Client: The target is a DUF1353 domain-containing protein from Rhodobacterales.

Target sequence: MRTIISPYPQGAGQIGAVSYISPLSLIRPPARLLGRLGEDGDYVLQHDYDILVEIDGERRLLTVPRGLITDLTSVPAILRWYVGRVGPWLEAAIVHDWLYVAWQVVDRAPDEADRAFADRLMLAAMRAAGIGPIRRNAIYGAVRLFGRGAYIGRNDPIFADLDARVYDTPLVVPTS

Starting minibinder: SAEIAERLERFNEERFGDNEPLSEESKERLGRILIKLLESADSGDFEEVEEELREFLDEEAEAAEDEQ

Predicted complex (target, then binder):
């Protein structure tokens, strides 16, 4: 089992520059392979996804772990169609989804300061993606106002087992 | 426009803390305005939503002063 390092800040959590430094790799398995996720449309991170973030004056590598199941629920439902389909916009949303569930992974209680940090990081990530101030501040406002329910909701499972037998089943090569 | 975007950004920055300092009524009103703002950003037609946002922000500023 991998050790997952807490993504939450130890200090005030002041966010500076965000840099996109690696590709985002997603797969979309059928819902039955994930066990009990609702309808099709969930994504799973195929590889660790890293972003470089200045937090409290220090550059820090923030890693969204391989296997994370994400459906953008940290974004209010009526906005998911808006954020789910475009370039680095999607990356900001996936990092936000991770920060909304990570407390469950690192044996931490839900904490409004951590939720606020997640929301501010999404705002900074959207800014770094070149998203204009109207759009980024509208999305940020929405997660501030309506995101708490998604944040405190428990997730099960949080990760897909990408090494599970289902994903490792050899392709049946047709015999001619 | 740029001016209203700056007012919204400043309003958002003043939103540090646990539970938003807005009443439930104000939260619902702002939520509807934010959705319209996204739609307007896509269409390019900001006339109605900029006025609604300006009125909301002005009313919230007045309420803060009255609490003095």
């Amino acid at each position: 089992m991998r050790t997952i390092i807490s993504p939450y800040p130890q200090g005030a959590g002041q966010i500076g520059a965000v840099s996109y430094i690696s590709p985002l790799s997603l797969i979309r398995p059928p819902a039955r392979l994930l066990g009990r996720l609702g309808e099709d449309g969930d994504y799973v991170l195929q590889h660790d996804y890293d972003i470089l973030v200045e937090i409290d004056g220090e550059r820090r590598l923030l890693t969204v772990p391989r296997g994370l199941i994400t459906d953008l629920t940290s974004v209010p439902a009526i906005l998911r169609w808006y954020v789910g389909r475009v370039g680095p916009w999607l990356e900001a949303a996936i990092v936000h989804d991770w920060l909304y569930v990570a407390w469950q992974v690192v044996d931490r209680a839900p904490d409004e300061a951590d939720r606020a940090f997640a929301d501010r990081l999404m705002l900074a990530a959207m800014r770094a993606a070149g998203i204009g101030p109207i759009r980024r501040n509208a999305i940020y406002g929405a997660v501030r106002l309506f995101g708490r329910g998604a944040y405190i909701g428990r997730n099960d499972p949080i990760f897909a087992d990408l090494d599970a037998r289902v994903y490792d089943t050899p392709l049946v090569v047709p015999t001619s | 426009s740029a001016e209203i975007a700056e007012r919204l950004e400043r309003f958002n920055e003043e939103r540090f803390g646990d539970n938003e300092p807005l009443s439930e009524e104000s939260k619902e009103r702002l939520g509807r305005i934010l959705i319209k703002l996204l739609e307007s950003a896509d269409s390019g037609d900001f006339e109605e939503v900029e006025e609604e946002l300006r009125e909301f922000l002005d009313e919230e500023a007045e309420a803060a002063e009255d609490e003095q």

Consultant: All structures and binding outcomes here are computed predictions, not measurements.

Client: What is the expected binding outcome of L8F/L34F?

Consultant: Probably diminished binding. The binder's Phe8 keeps leucine's contact with target Asn137 and adds Ala138. Its Phe34 still lies against target Ala138 and Gly141, and also reaches Ala142 and Leu145. The added contacts do not explain the decline.

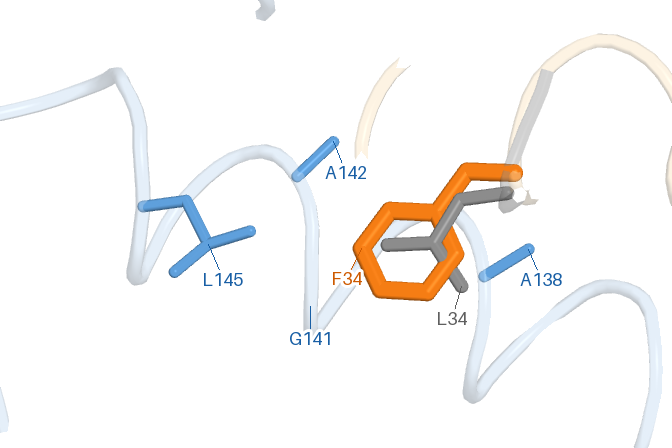
L34F beside target Ala138, Gly141, Ala142 and Leu145, with the old side chain gray, the new one orange and target residues blue. Here and below, any dashes link polar atoms that lie close in one sampled model; the text goes by what most predictions agree on, which may be fewer bonds.

Client: How does D42S look for binding?

Consultant: Poor; predicted binding deteriorates sharply. The binder's Asp42 forms a salt bridge with target Arg135 and a hydrogen bond with Tyr82. Short, neutral serine keeps neither, the binder shifts, and its Ala41 loses a backbone hydrogen bond to Arg135. The carboxylate likely anchors this end of the second helix.

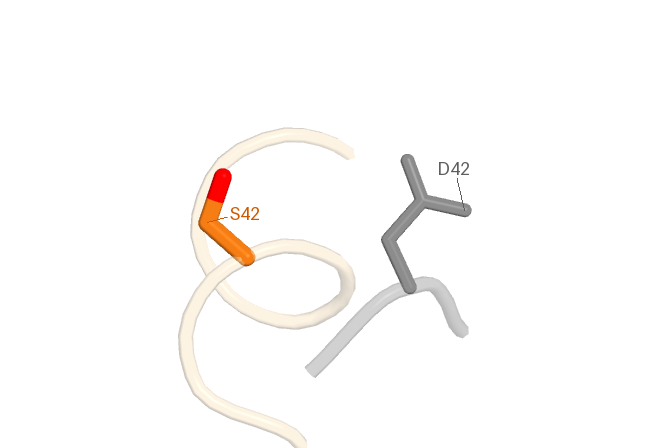
D42S, with no target residue near enough to be drawn.

Client: Consider L8A/R15I. Does it raise, lower, or preserve binding?

Consultant: It lowers predicted binding greatly, leaving no reliable bound arrangement. Binder Leu8 rests on target Asn137, while binder Arg15 has no steady partner on the target. Alanine may remove useful packing, but the two effects cannot be separated.

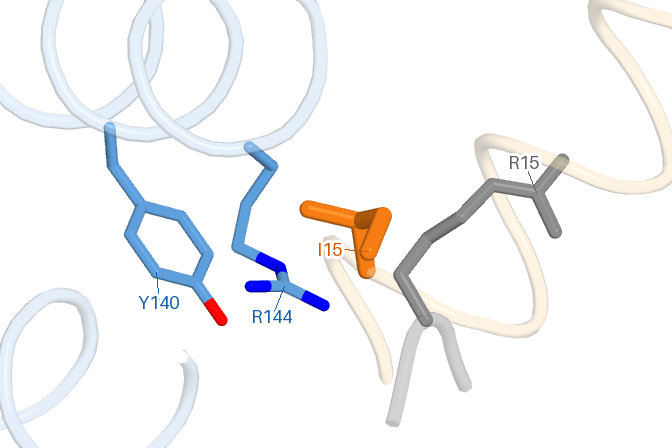
R15I with target Tyr140 and Arg144.

Client: Is it correct to say that S1D/F46Y outperforms the running best?

Consultant: No, it is predicted to underperform badly, with the binder's placement uncertain. Originally, binder Ser1 grazes target Ile134 and binder Phe46 packs against it. Extra polarity near that hydrophobic side chain may be unwelcome, though either substitution could be responsible.

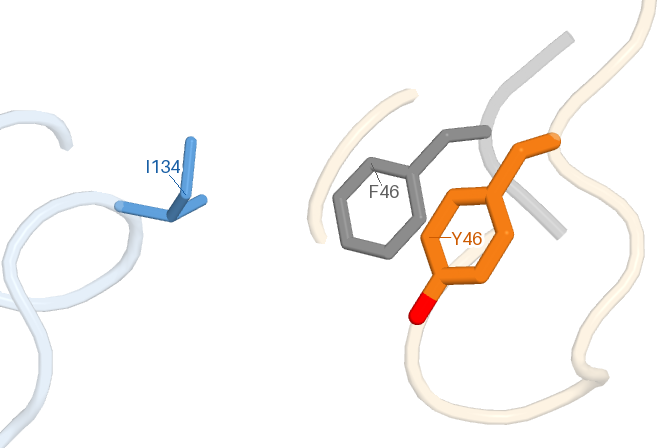
F46Y with target Ile134.

Client: Would K27E/L30I disrupt binding?

Consultant: Yes, modelled binding is severely disrupted, and no dependable complex emerges. The binder's Lys27 and Leu30 both lean on target Leu145. Reversing one's charge and moving the other's branch point could each spoil that fit.

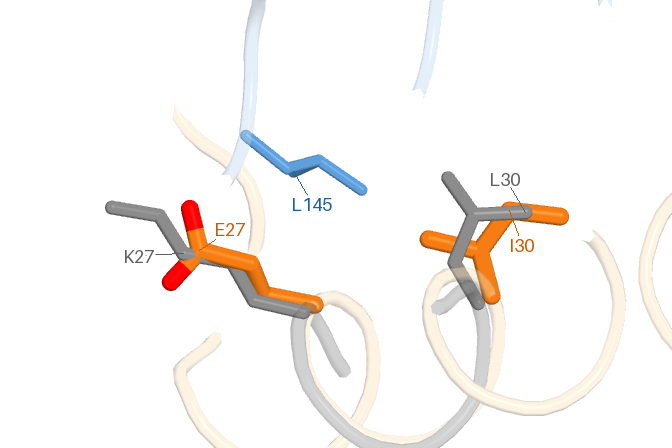
K27E/L30I with target Leu145.

Client: Would the A5F mutant bind better or worse than the running best?

Consultant: Worse, by prediction. Binder Ala5 touches target Pro133, whereas phenylalanine meets Ile134 instead, and binder Leu38 loses contact with target Ile139. The bulky ring may nudge the helices out of their fit.

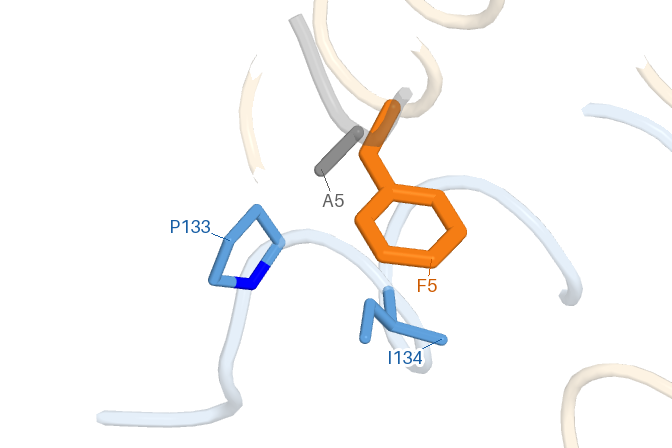
A5F with target Pro133 and Ile134.

Client: What outcome is expected for S1D/L8F?

Consultant: Probably much weaker binding. Binder Ser1 and Leu8 start beside target Ile134 and Asn137 respectively, but the mutant cannot be placed with confidence. Both mutants carrying Asp1 fare very poorly, which casts suspicion on it without isolating it.

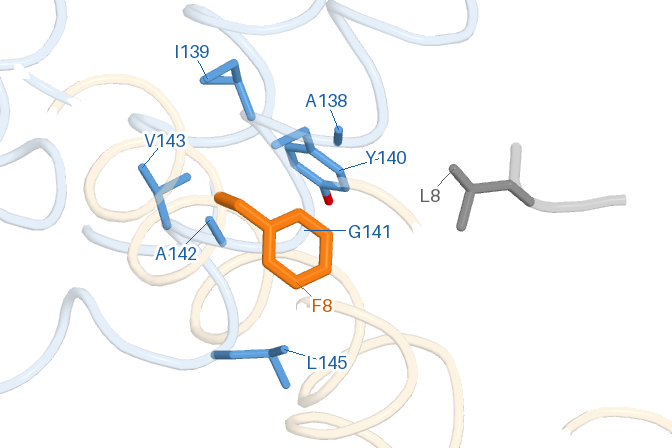
L8F with target residues Ala138 through Val143, and Leu145.

Client: How does L34H look?

Consultant: Poor; computed binding deteriorates. Like leucine, the binder's His34 contacts target Ala138 and Gly141, and binder Lys27 gains target Phe146. The cost is plausibly chemical: a methyl group and a glycine offer a polar ring little compensation for leaving water.

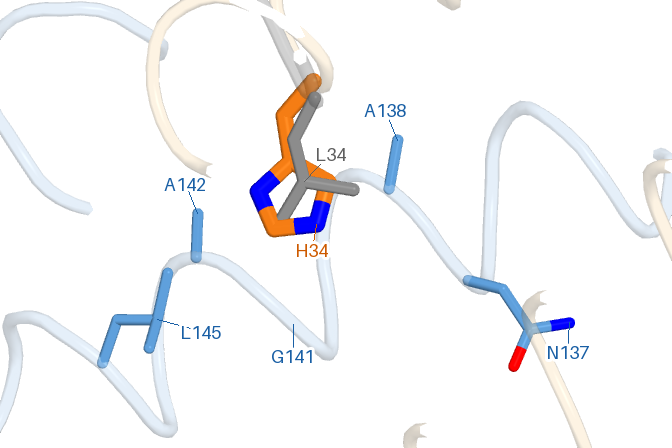
L34H with target Asn137, Ala138, Gly141, Ala142 and Leu145.

Client: Consider L8F/E9D. Does it raise, lower, or preserve binding?

Consultant: It lowers predicted binding greatly. Binder Phe8 again touches target Asn137 and Ala138. Binder Asp9 trades glutamate's packing on Asn137 for a hydrogen bond to it and a salt bridge with target Arg127. Meanwhile, binder Leu38 loses target Arg135 and Ile139, so the new polar links may come at the expense of packing elsewhere.

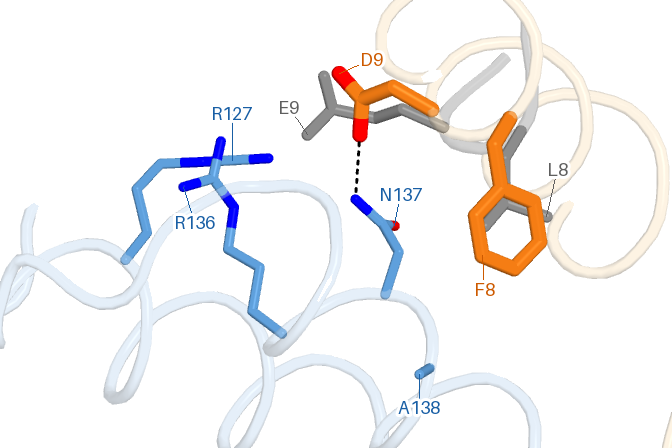
L8F/E9D with target Arg127, Arg136, Asn137 and Ala138.

Client: Is it correct to say that L8F/F16L outperforms the running best?

Consultant: Yes, it is predicted to bind better, and both substitutions carry forward. Binder Phe16 has no lasting target contact, but Leu16 packs against target Arg144 and Leu145 and makes a backbone hydrogen bond to Arg144. Binder Phe8 adds target Ala138, and binder Glu9 gains a hydrogen bond to target Asn137, though binder Ala5 leaves target Pro133. The smaller leucine may let the end of the first helix settle closer, but this pair alone cannot assign the credit.

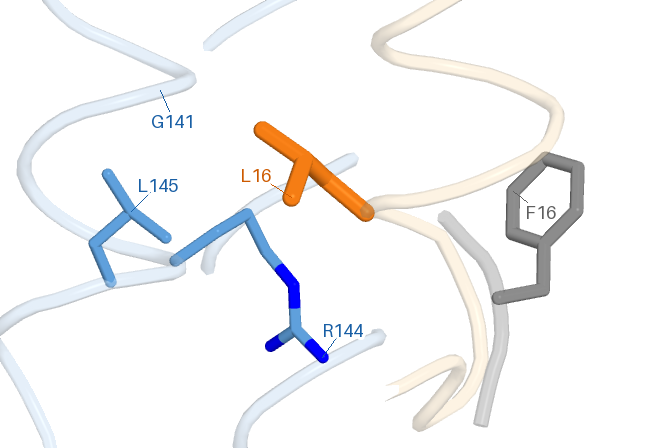
F16L with target Gly141, Arg144 and Leu145.

Client: Would F8M/E9P disrupt binding in this new running best?

Consultant: Yes, severely in the prediction, with no trustworthy placement. Methionine replaces the ring lying on target Asn137 and Ala138. Proline removes the glutamate that pairs with target Arg136 and hydrogen-bonds to Asn137. Lacking a backbone amide hydrogen, it may also distort the first helix, although its effect is not isolated.

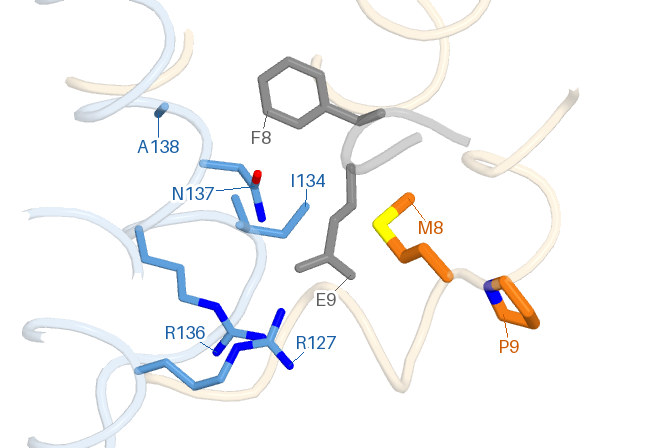
F8M/E9P with target Arg127, Ile134, Arg136, Asn137 and Ala138.

Client: Would L38M bind better or worse than the running best?

Consultant: Far worse, as modelled. Binder Leu38 nestles among target Leu79, Tyr82, Arg135 and Ala138. Methionine gains Ile139 but gives up Leu79 and Arg135, and binder Asp42 loses its hydrogen bond to Tyr82. Hydrophobicity alone seems insufficient; leucine's branched shape probably matters.

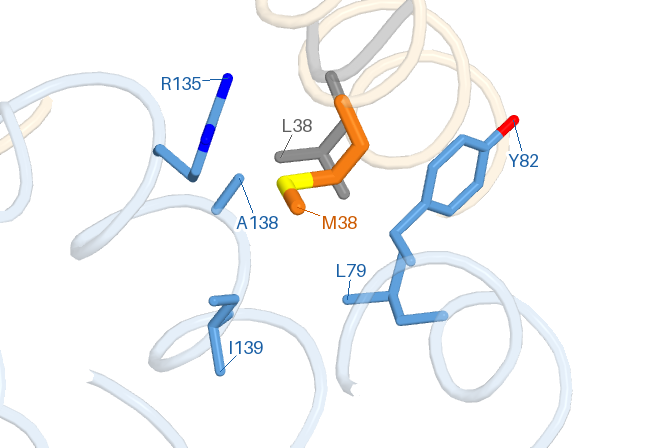
L38M with target Leu79, Tyr82, Arg135, Ala138 and Ile139.

Client: What is the expected outcome of L38D?

Consultant: Probably greatly diminished binding. Binder Asp38 abandons leucine's partners for target Ile78 and Trp81. Binder Leu37 loses target Ile134, and binder Ala41 loses its hydrogen bond to target Arg135. Burying a charge in that largely hydrophobic pocket is likely too costly.

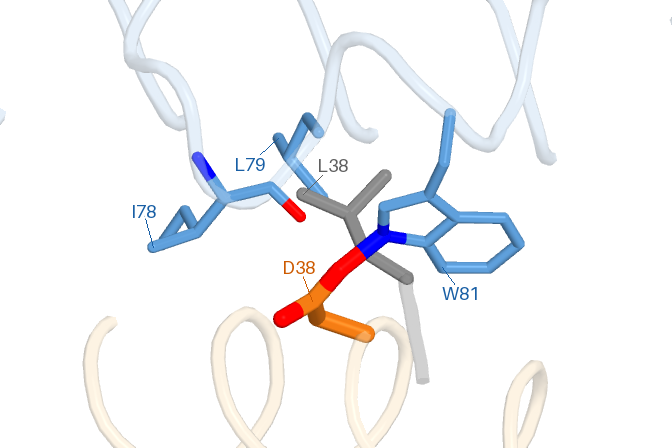
L38D with target Ile78, Leu79 and Trp81.

Client: How does D18M look for binding?

Consultant: Unremarkable, with predicted binding about the same. Position 18 sits in a binder loop, where neither aspartate nor methionine steadily engages the target. The running best keeps Asp18.

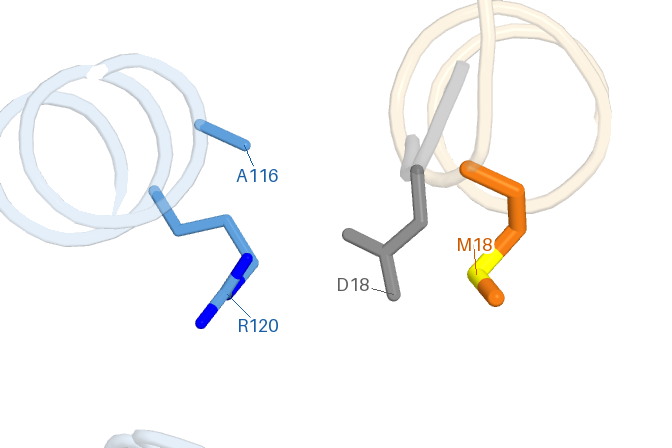
D18M with target Ala116 and Arg120.

Client: Consider L38G. Does it raise, lower, or preserve binding?

Consultant: It lowers computed binding steeply, and no convincing complex results. Glycine has no side chain to fill the space among target Leu79, Tyr82, Arg135 and Ala138, and its flexibility may also loosen the binder's second helix.

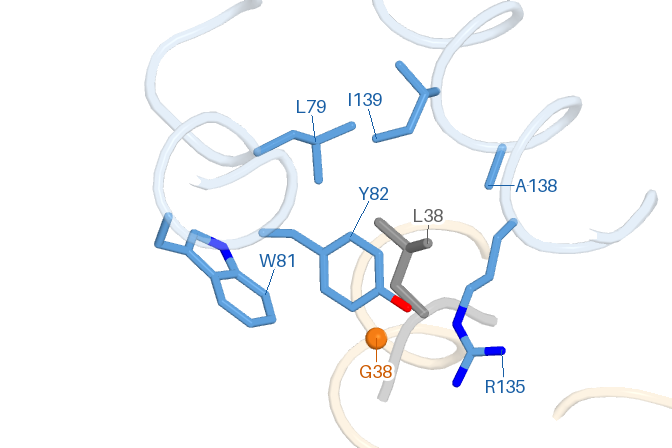
L38G with target Leu79, Trp81, Tyr82, Arg135, Ala138 and Ile139.

Client: Is it correct to say that E9T/L38G outperforms the running best?

Consultant: No, it is expected to fall far short. Binder Thr9 keeps the hydrogen bond to target Asn137 but loses glutamate's salt bridge with Arg136. Binder Gly38 only brushes target Trp81, while its neighbours Leu37 and Ala41 let go of target Ile134 and Arg135. L38G alone is already very damaging, so threonine's share is unclear.

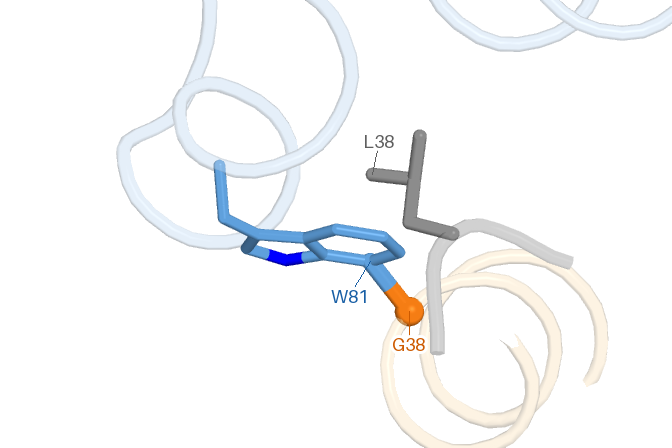
L38G with target Trp81.

Client: Would L34F disrupt binding?

Consultant: No, it enhances predicted binding and is kept. Binder Leu34 covers target Ala138, Gly141 and Ala142; phenylalanine retains these and extends to Leu145. Those small residues plausibly leave room for a broad, nonpolar ring. Context matters, however: the earlier L8F/L34F mutant makes the same ring contacts yet fares worse than the start. It differs from this design only at position 16, so Leu16 makes the difference when both rings are present.

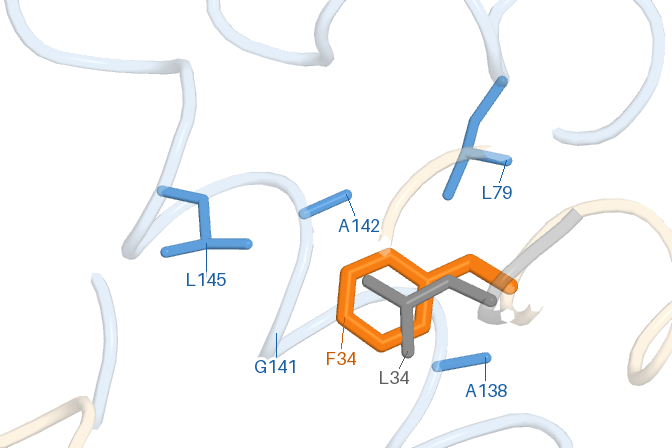
L34F with target Leu79, Ala138, Gly141, Ala142 and Leu145.

Client: Which design is best overall?

Consultant: The one carrying L8F/F16L/L34F. It is predicted to bind far better than the start, with a confidently modelled interface.

Final sequence: SAEIAERFERFNEERLGDNEPLSEESKERLGRIFIKLLESADSGDFEEVEEELREFLDEEAEAAEDEQ

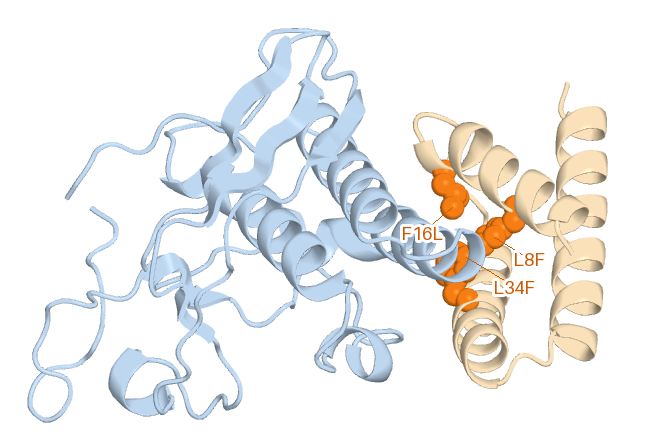
The whole final complex, with the target pale blue, the binder pale orange and the side chains changed by L8F/F16L/L34F as orange spheres.

Client: What does this target want from a binder?

Consultant: The predictions favor hydrophobic packing along the target helix from Ile134 to Phe146, secured by polar links. On the binder's second helix, that means leucine at 38 for the pocket by target Leu79 and Tyr82, and aspartate at 42 to engage target Tyr82, Arg85 and Arg135. Phenylalanine at 34 suits the flat patch around target Gly141 when accompanied by leucine at 16, which meets target Arg144 and Leu145.

On the first helix, the favored design has Phe8 against target Asn137 and Ala138, though that ring's own benefit is never isolated. Binder Glu9 pairs with target Arg136, and binder Asn12 hydrogen-bonds to Asn137. Elsewhere, binder Leu37 and Phe46 cover target Ile134, while binder Leu30 and Lys27 cover target Leu145 and Phe146.

The predictions disfavor methionine, aspartate or glycine at binder position 38, serine at 42, histidine at 34 and phenylalanine at 5. Aspartate at 1 and replacements for Glu9 are suspect too, but only from paired substitutions. Extra contacts are no guarantee, especially when Leu38 loses packing in exchange.